# Side-chain substitutions in a minibinder against an NlpC/P60 protein

The target, an NlpC/P60 family protein from uncultured Agitococcus sp.: MIEKYLAKHYEWPPCWQLVADVYVNELGLCVDDYTPKTDSMRDVANAFRLALHDNKHGFAQQESANNYDVVLLGKNKKVTHCGLYYNNGVLHSLRNMVIWQPLAQITDTYGLIEYYRYDRNN

The starting binder, 75 residues long: MTIEEILEIAAKKIENYPPELREEFLAVERTYLEKGDAGYRASDKKMEALAKKYPVEVQAAIILVAHETEVLANA

The two are predicted to dock like this:
Amino acid sequence: MIEKYLAKHYEWPPCWQLVADVYVNELGLCVDDYTPKTDSMRDVANAFRLALHDNKHGFAQQESANNYDVVLLGKNKKVTHCGLYYNNGVLHSLRNMVIWQPLAQITDTYGLIEYYRYDRNN
Amino acid sequence: MTIEEILEIAAKKIENYPPELREEFLAVERTYLEKGDAGYRASDKKMEALAKKYPVEVQAAIILVAHETEVLANA
Repeated sequence: MIEKYLAKHYEWPPCWQLVADVYVNELGLCVDDYTPKTDSMRDVANAFRLALHDNKHGFAQQESANNYDVVLLGKNKKVTHCGLYYNNGVLHSLRNMVIWQPLAQITDTYGLIEYYRYDRNN
Repeated sequence: MTIEEILEIAAKKIENYPPELREEFLAVERTYLEKGDAGYRASDKKMEALAKKYPVEVQAAIILVAHETEVLANA
């Protein structure tokens, strides 16, 4: 599954564009683009957090991750990046390059990790 | 952390790469750190252009270092 995305490059904002691409191709689901007009990755990530919080837009926050959960990443109680949980790691697009990192490496880098699961029946 | 402290961390992580790569990488990152988060997209395009000069495994490695620099700067 993830190998096809490792060769892809995404336009701004690359982290959410990856999420949307995986959802349409692997799950047959179209998710909205919550991206604000900004050059700030922190503003983008925070907009996604606000969009997904409180069971909005068909997403529900989870205590533990399943494959295809949206992962919001940050530090000091602020979200700065997003990606997808897959097989005990995070698939994310960094600087227009797609990388999968084991969850242990993600937790070493970020102090804040939030999981959001899409359920179209919400 | 100061800009110089962050750049010293990044420089250590890329110390075994070619001098041209190291110099260009640190220049791009300094510009980003000086402009802050608002300069992310401009820095991202410069970093992509730099990375494309090298094999994909080098691209992945230096892009991870750049991302870690962002995390430190925004912490």

The binder lay against the target mainly through its third and fourth helices. Helix 3 met the target's loop residues Trp12, Asp39, Ser40, Arg95 and Asn96, along with helical Met41 and Arg42. Helix 4 covered the target's hydrophobic strand residues Leu94, Met97 and Ile99 and reached His81 and Tyr110.

All structures and binding effects here were computed, not measured, and may be mistaken. Each mutant was made from the best design so far and compared with it, and substitutions were carried forward only where stated.

## 1. Glu29→Ala/Asp44→Ser/Ala60→Asn

Together, these substitutions were expected to make little difference. Ala29, in helix 2, gave up a salt bridge to the target's Arg95, while Ser44, in helix 3, gained a hydrogen bond to that arginine. In helix 4, Asn60 only grazed the target's Met97, against which alanine had packed. Gains and losses may have cancelled.

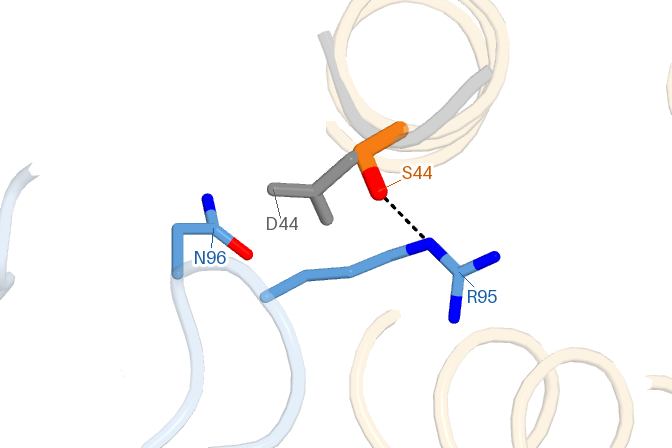
Asp44→Ser beside the target's Arg95 and Asn96, with the old side chain gray, the new one orange and target residues blue. Dashes in these pictures mark polar contacts in a single prediction; the description keeps to bonds found in a majority of the models.

## 2. Ala38→Glu

No real change in binding was expected. Both side chains at this helix 3 position merely brushed the target's Asp39. The binder's neighboring Asp37 traded a backbone hydrogen bond to the target's Arg42 for a salt bridge.

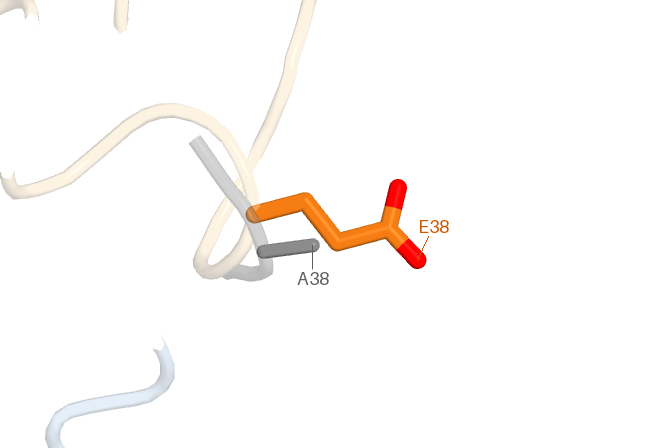
Ala38→Glu, with no target residue near enough to draw.

## 3. Gln59→Arg

Arginine was expected to neither help nor hurt. It lay against the target's Met97 from helix 4, as glutamine had, and its charge found no partner.

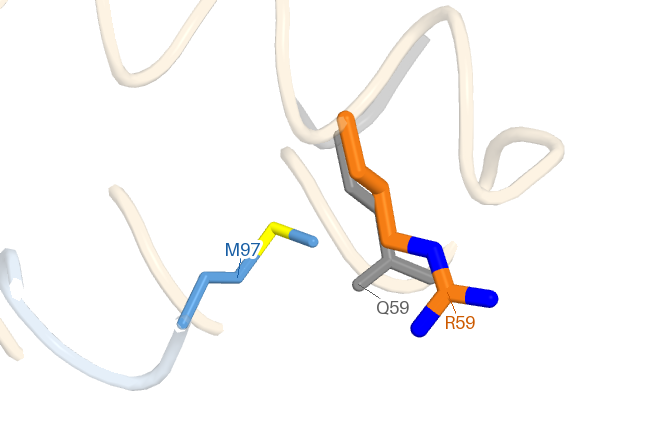
Gln59→Arg beside the target's Met97.

## 4. Lys45→Tyr

Predicted binding stayed about the same. Neither the lysine nor the aromatic ring made lasting contact with the target from this helix 3 position.

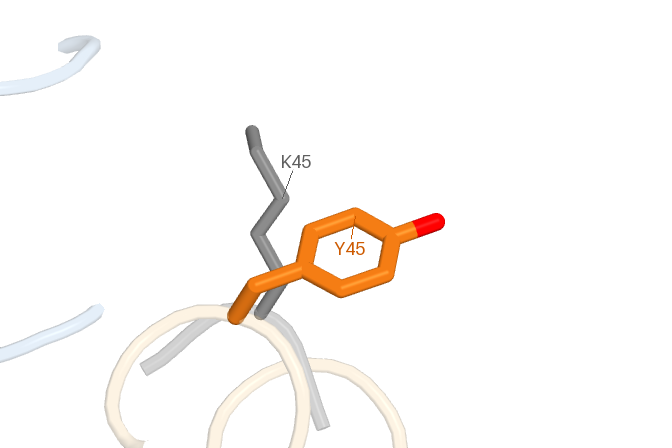
Lys45→Tyr, with no target residue in drawing range.

## 5. Asp37→Glu

Lengthening this acid was expected to hurt. Asp37, in helix 3, had hydrogen-bonded to the target's Ser40 and the backbone of Arg42, packing against both residues. The mutant could not be placed reliably on the target, so its contacts offered no explanation.

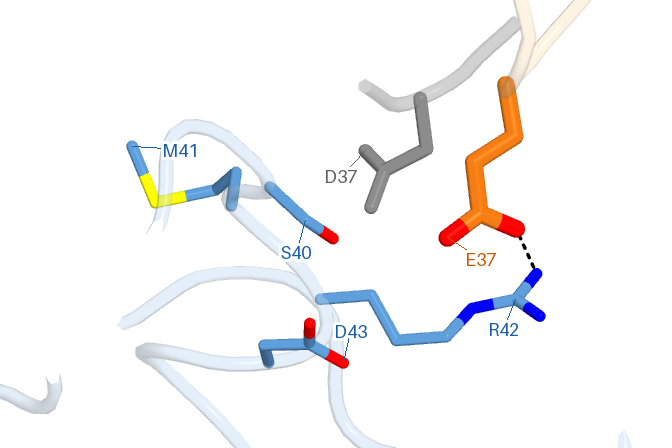
Asp37→Glu near the target's Ser40, Met41, Arg42 and Asp43.

## 6. Ile63→Ala

This substitution was expected to help greatly, and the mutant became the best design so far. From helix 4, isoleucine had pressed on the target's Leu94, Arg95 and Met97, whereas alanine touched only Met97. Elsewhere, the binder's Tyr32 reached the target's Arg95, Asp44 met Asn96, and Arg41 formed a backbone hydrogen bond with Asp39, although helix 4 lost some packing on His81 and Tyr110. The branched side chain had probably kept the two surfaces from settling together.

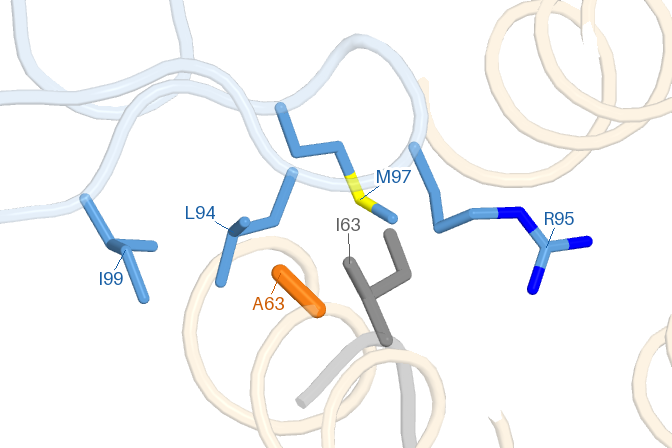
Ile63→Ala facing the target's Leu94, Arg95, Met97 and Ile99.

## 7. Gly39→Ala

The added methyl group was expected to have little effect. Alanine generally suits a helix better than glycine, but both barely reached the target's Asp39 from helix 3. The binder's Tyr32 left the target's Arg95 at no evident cost.

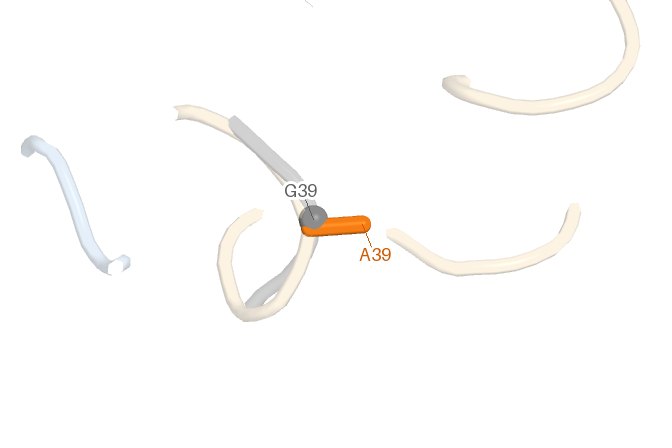
Gly39→Ala, with no target residue close enough to show.

## 8. Asp44→Ser

On its own, serine was expected to help, and it was carried forward. It kept the aspartate's packing on the target's Arg95 and Asn96 and added a hydrogen bond to Arg95. The binder's Lys45 also gained a salt bridge to the target's Glu11. A small hydroxyl seemed to suit this spot better than a carboxylate that had formed no salt bridge. In mutant 1, the accompanying substitutions or the bulky Ile63 may have masked the benefit.

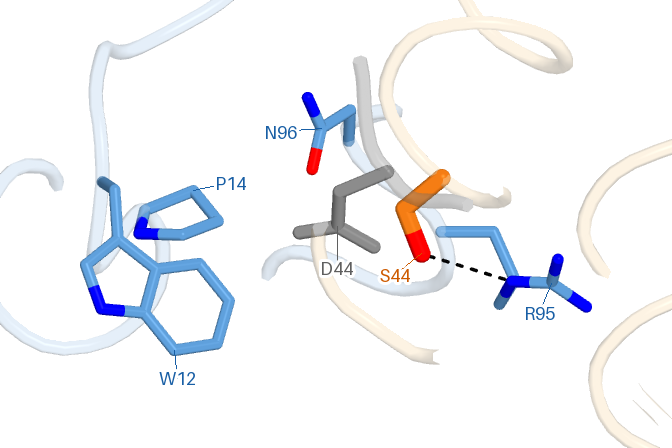
Asp44→Ser among the target's Trp12, Pro14, Arg95 and Asn96.

## 9. Gln59→Arg

This time arginine was expected to hurt. The binder's Gln59 now hydrogen-bonded to the target's His9, and the longer arginine bonded to the backbone of Ala7 instead. The binder also lost the links from Ser44 to Arg95 and from Lys45 to Glu11. Unlike in mutant 3, glutamine had a specific polar partner to lose, which may explain the difference.

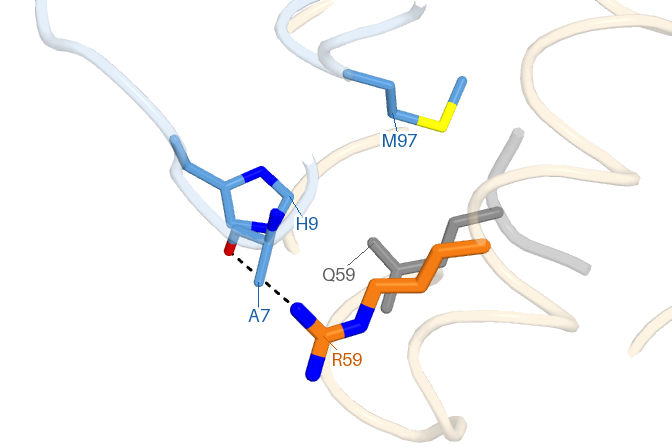
Gln59→Arg near the target's Ala7, His9 and Met97.

## 10. Ala38→Glu

The expected effect was again negligible. Glutamate skimmed the target's Asp39 and Ser40 without bonding to either, much as alanine had skimmed Asp39.

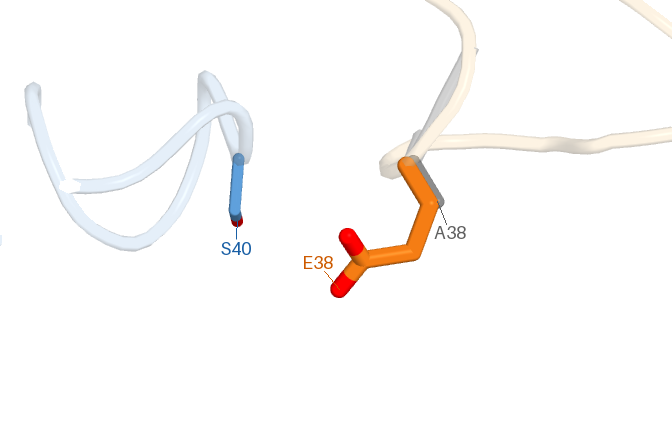
Ala38→Glu beside the target's Ser40.

## 11. Asp37→Glu/Ala38→Glu/Gln59→Arg

The combination was expected to hurt badly. Glu37 kept the hydrogen bond to the target's Ser40 and gained a salt bridge to Arg42, but lost the aspartate's bond to the backbone of Met41. Glu38 made no lasting contact, and Arg59 again left the target's His9 for Ala7. The binder's Ser44 lost its bond to Arg95, and its Glu48 came near the target's like-charged Glu11. The damage echoed mutant 9 but could not be assigned to one substitution.

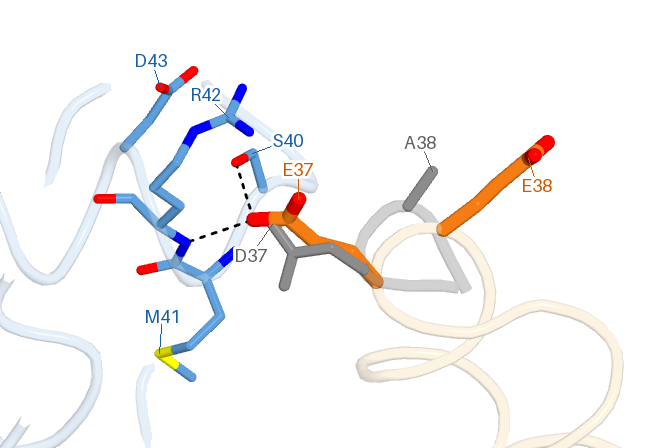
Asp37→Glu/Ala38→Glu near the target's Ser40, Met41, Arg42 and Asp43.

## 12. Leu21→Phe/Asp37→Glu/Ala38→Glu

These three were expected to help, and all entered the best design so far. Glu37 hydrogen-bonded to the target's Ser40 and formed a salt bridge with Arg42, while Glu38 stayed marginal. Phe21, in helix 2, made no steady target contact, like the leucine before it. Along helix 4, the binder's Val56 gained packing on the target's Leu6, Ala60 gained packing on Ile99, and the Ala66 backbone bonded to Arg95. Since Glu37 had fared poorly in mutants 5 and 11, the gain could be credited only to the combination.

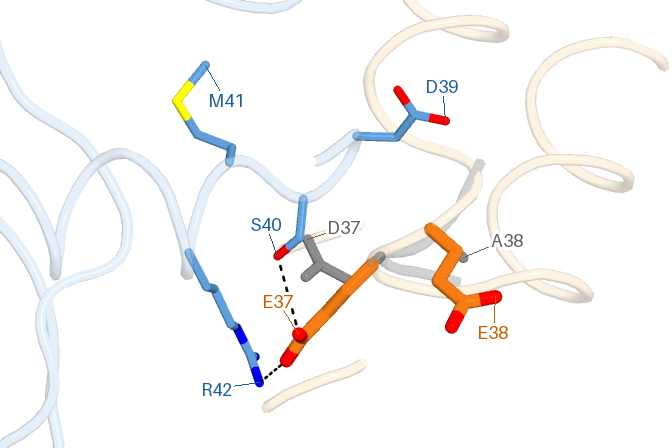
Asp37→Glu/Ala38→Glu beside the target's Asp39, Ser40, Met41 and Arg42.

## 13. Lys45→Tyr

In this background, tyrosine was expected to hurt severely. Lysine had only grazed the target's Asn96, and tyrosine made no lasting contact, yet the binder shifted. Its Glu37 left the target's Arg42 and approached the like-charged Asp39, and its Tyr40 came off Met41. The local contacts did not explain why a substitution tolerated in mutant 4 now moved the binder.

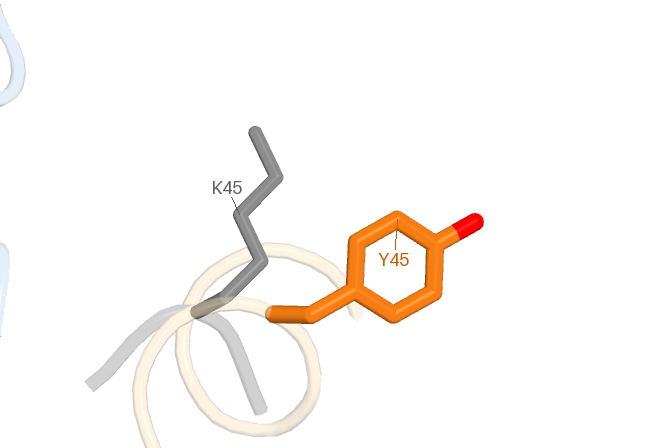
Lys45→Tyr, with the old binder overlaid on the new pose and no target residue near enough to draw.

## 14. Glu29→Ala

Removing this carboxylate was expected to hurt considerably. The salt bridge to the target's Arg95 vanished, as did the binder's hydrogen bond from Ser44 to Arg95 and its Val56 packing on Leu6. Glu29 may have held the flexible arginine in place for other partners. The same loss had been tolerated in mutant 1, where Ser44 arrived alongside it and did bond to Arg95.

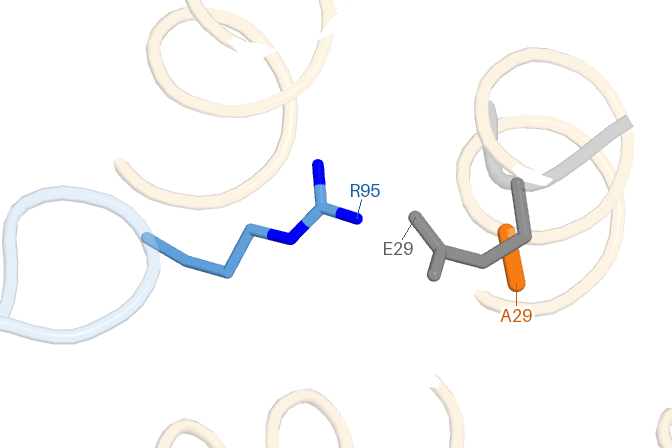
Glu29→Ala opposite the target's Arg95.

## 15. Met47→Trp

Tryptophan was expected to hurt a great deal. From helix 3, methionine had packed on the target's Met97, but the indole lay against Arg95 and Asn96 instead. The binder moved, breaking its contacts from Glu37 to Arg42 and from Tyr40 to Met41. The rigid ring was probably too large for a space that a flexible chain had filled.

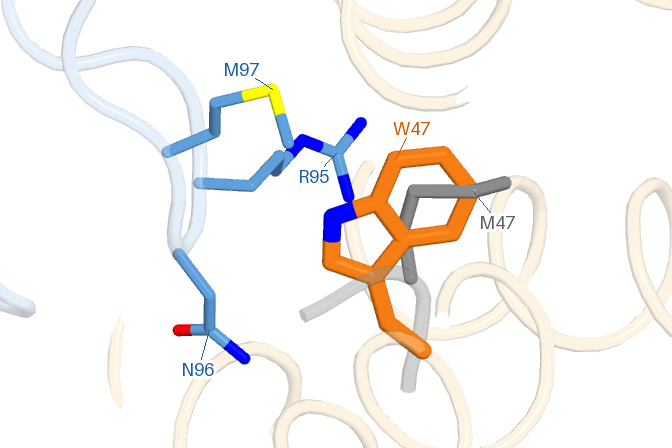
Met47→Trp beside the target's Arg95, Asn96 and Met97.

## 16. Ser44→Ala/Met47→Ala/Ala66→Ile

This set was expected to hurt heavily. Ala44 could not hydrogen-bond to the target's Arg95, and Ala47 scarcely reached Met97. Ile66, in helix 4, kept the alanine's packing and backbone bond with Arg95. The binder's His67 gained contacts with the target's Ile99 and Gln101, but Val56 and Ala60 lost their packing. The missing hydroxyl, the lost nonpolar contact and the added bulk could each have contributed.

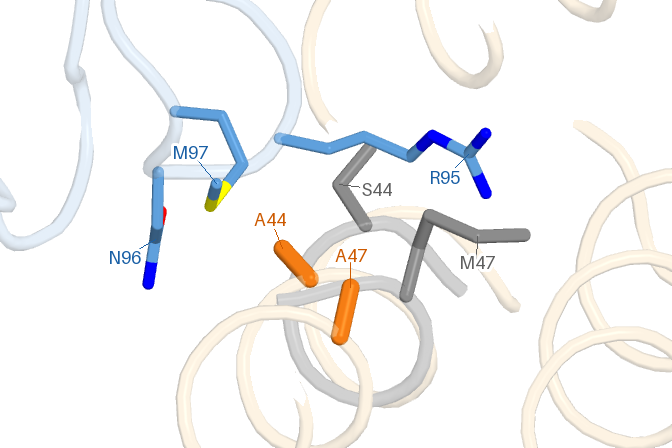
Ser44→Ala/Met47→Ala near the target's Arg95, Asn96 and Met97.

## 17. Glu38→Tyr

A ring at position 38 was expected to hurt markedly. Like glutamate, it hardly touched the target's Asp39, yet the binder slid, pulling its Glu37 off Arg42 and its Tyr40 off Met41. The ring's own contacts did not account for the movement.

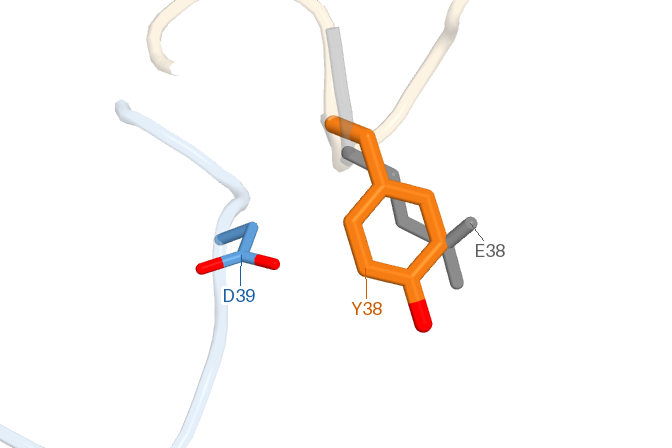
Glu38→Tyr near the target's Asp39, with the old binder overlaid on the new pose.

## 18. Ser44→Arg

Arginine here was expected to hurt greatly. It gained a salt bridge to the target's Glu11 and a hydrogen bond to the Tyr10 backbone, but lost the serine's bond to Arg95. The binder shifted, again abandoning its contacts from Glu37 to Arg42 and from Tyr40 to Met41. A long, positive side chain seemed ill-suited beside the target's Arg95, despite its new partners.

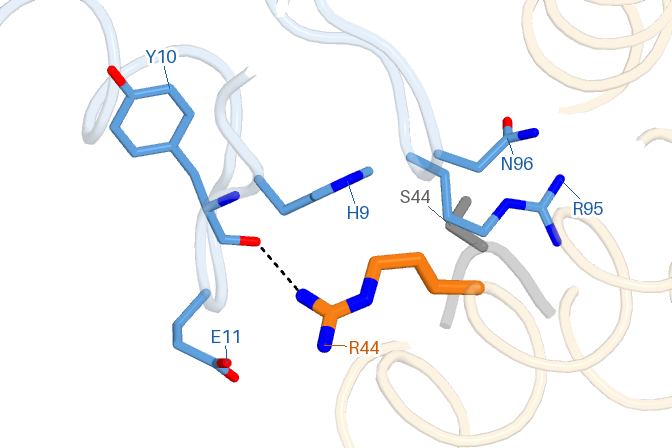
Ser44→Arg among the target's His9, Tyr10, Glu11, Arg95 and Asn96.

## What the target wants from a binder

The best design overall was mutant 12, carrying Leu21→Phe/Asp37→Glu/Ala38→Glu/Asp44→Ser/Ile63→Ala. It had a confidently modelled interface and was predicted to bind far better than the starting design.

Its sequence: MTIEEILEIAAKKIENYPPEFREEFLAVERTYLEKGEEGYRASSKKMEALAKKYPVEVQAAIALVAHETEVLANA

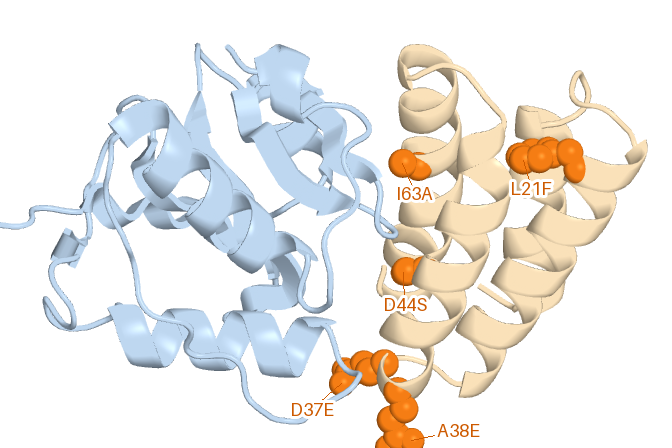
The final complex, with the target pale blue, the binder pale orange and the side chains changed from the start as orange spheres.

The predictions favored surrounding the target's Arg95 with polar partners: an acid at binder position 29, hydroxyls at 43 and 44, and the backbones of Tyr40 and Ala66. Over the target's Met97 they favored modest nonpolar side chains, with a small alanine at 63 and a flexible methionine at 47.

At one edge, the favored design used glutamine at 59 to bond to the target's His9. At the other, an acid at 37 engaged the target's Ser40 and Arg42, although glutamate was favored only together with Phe21 and Glu38. The binder's Tyr40 and Arg41 packed on the target's Trp12, and its His67 bonded to Tyr110, but these were never substituted.

In the final background, the predictions argued against removing the acid at 29 and against large side chains on helix 3. Arginine at 44 and aromatic rings at 38, 45 or 47 each displaced the modelled binder from the target's Met41 and Arg42, even from positions that had hardly touched the target.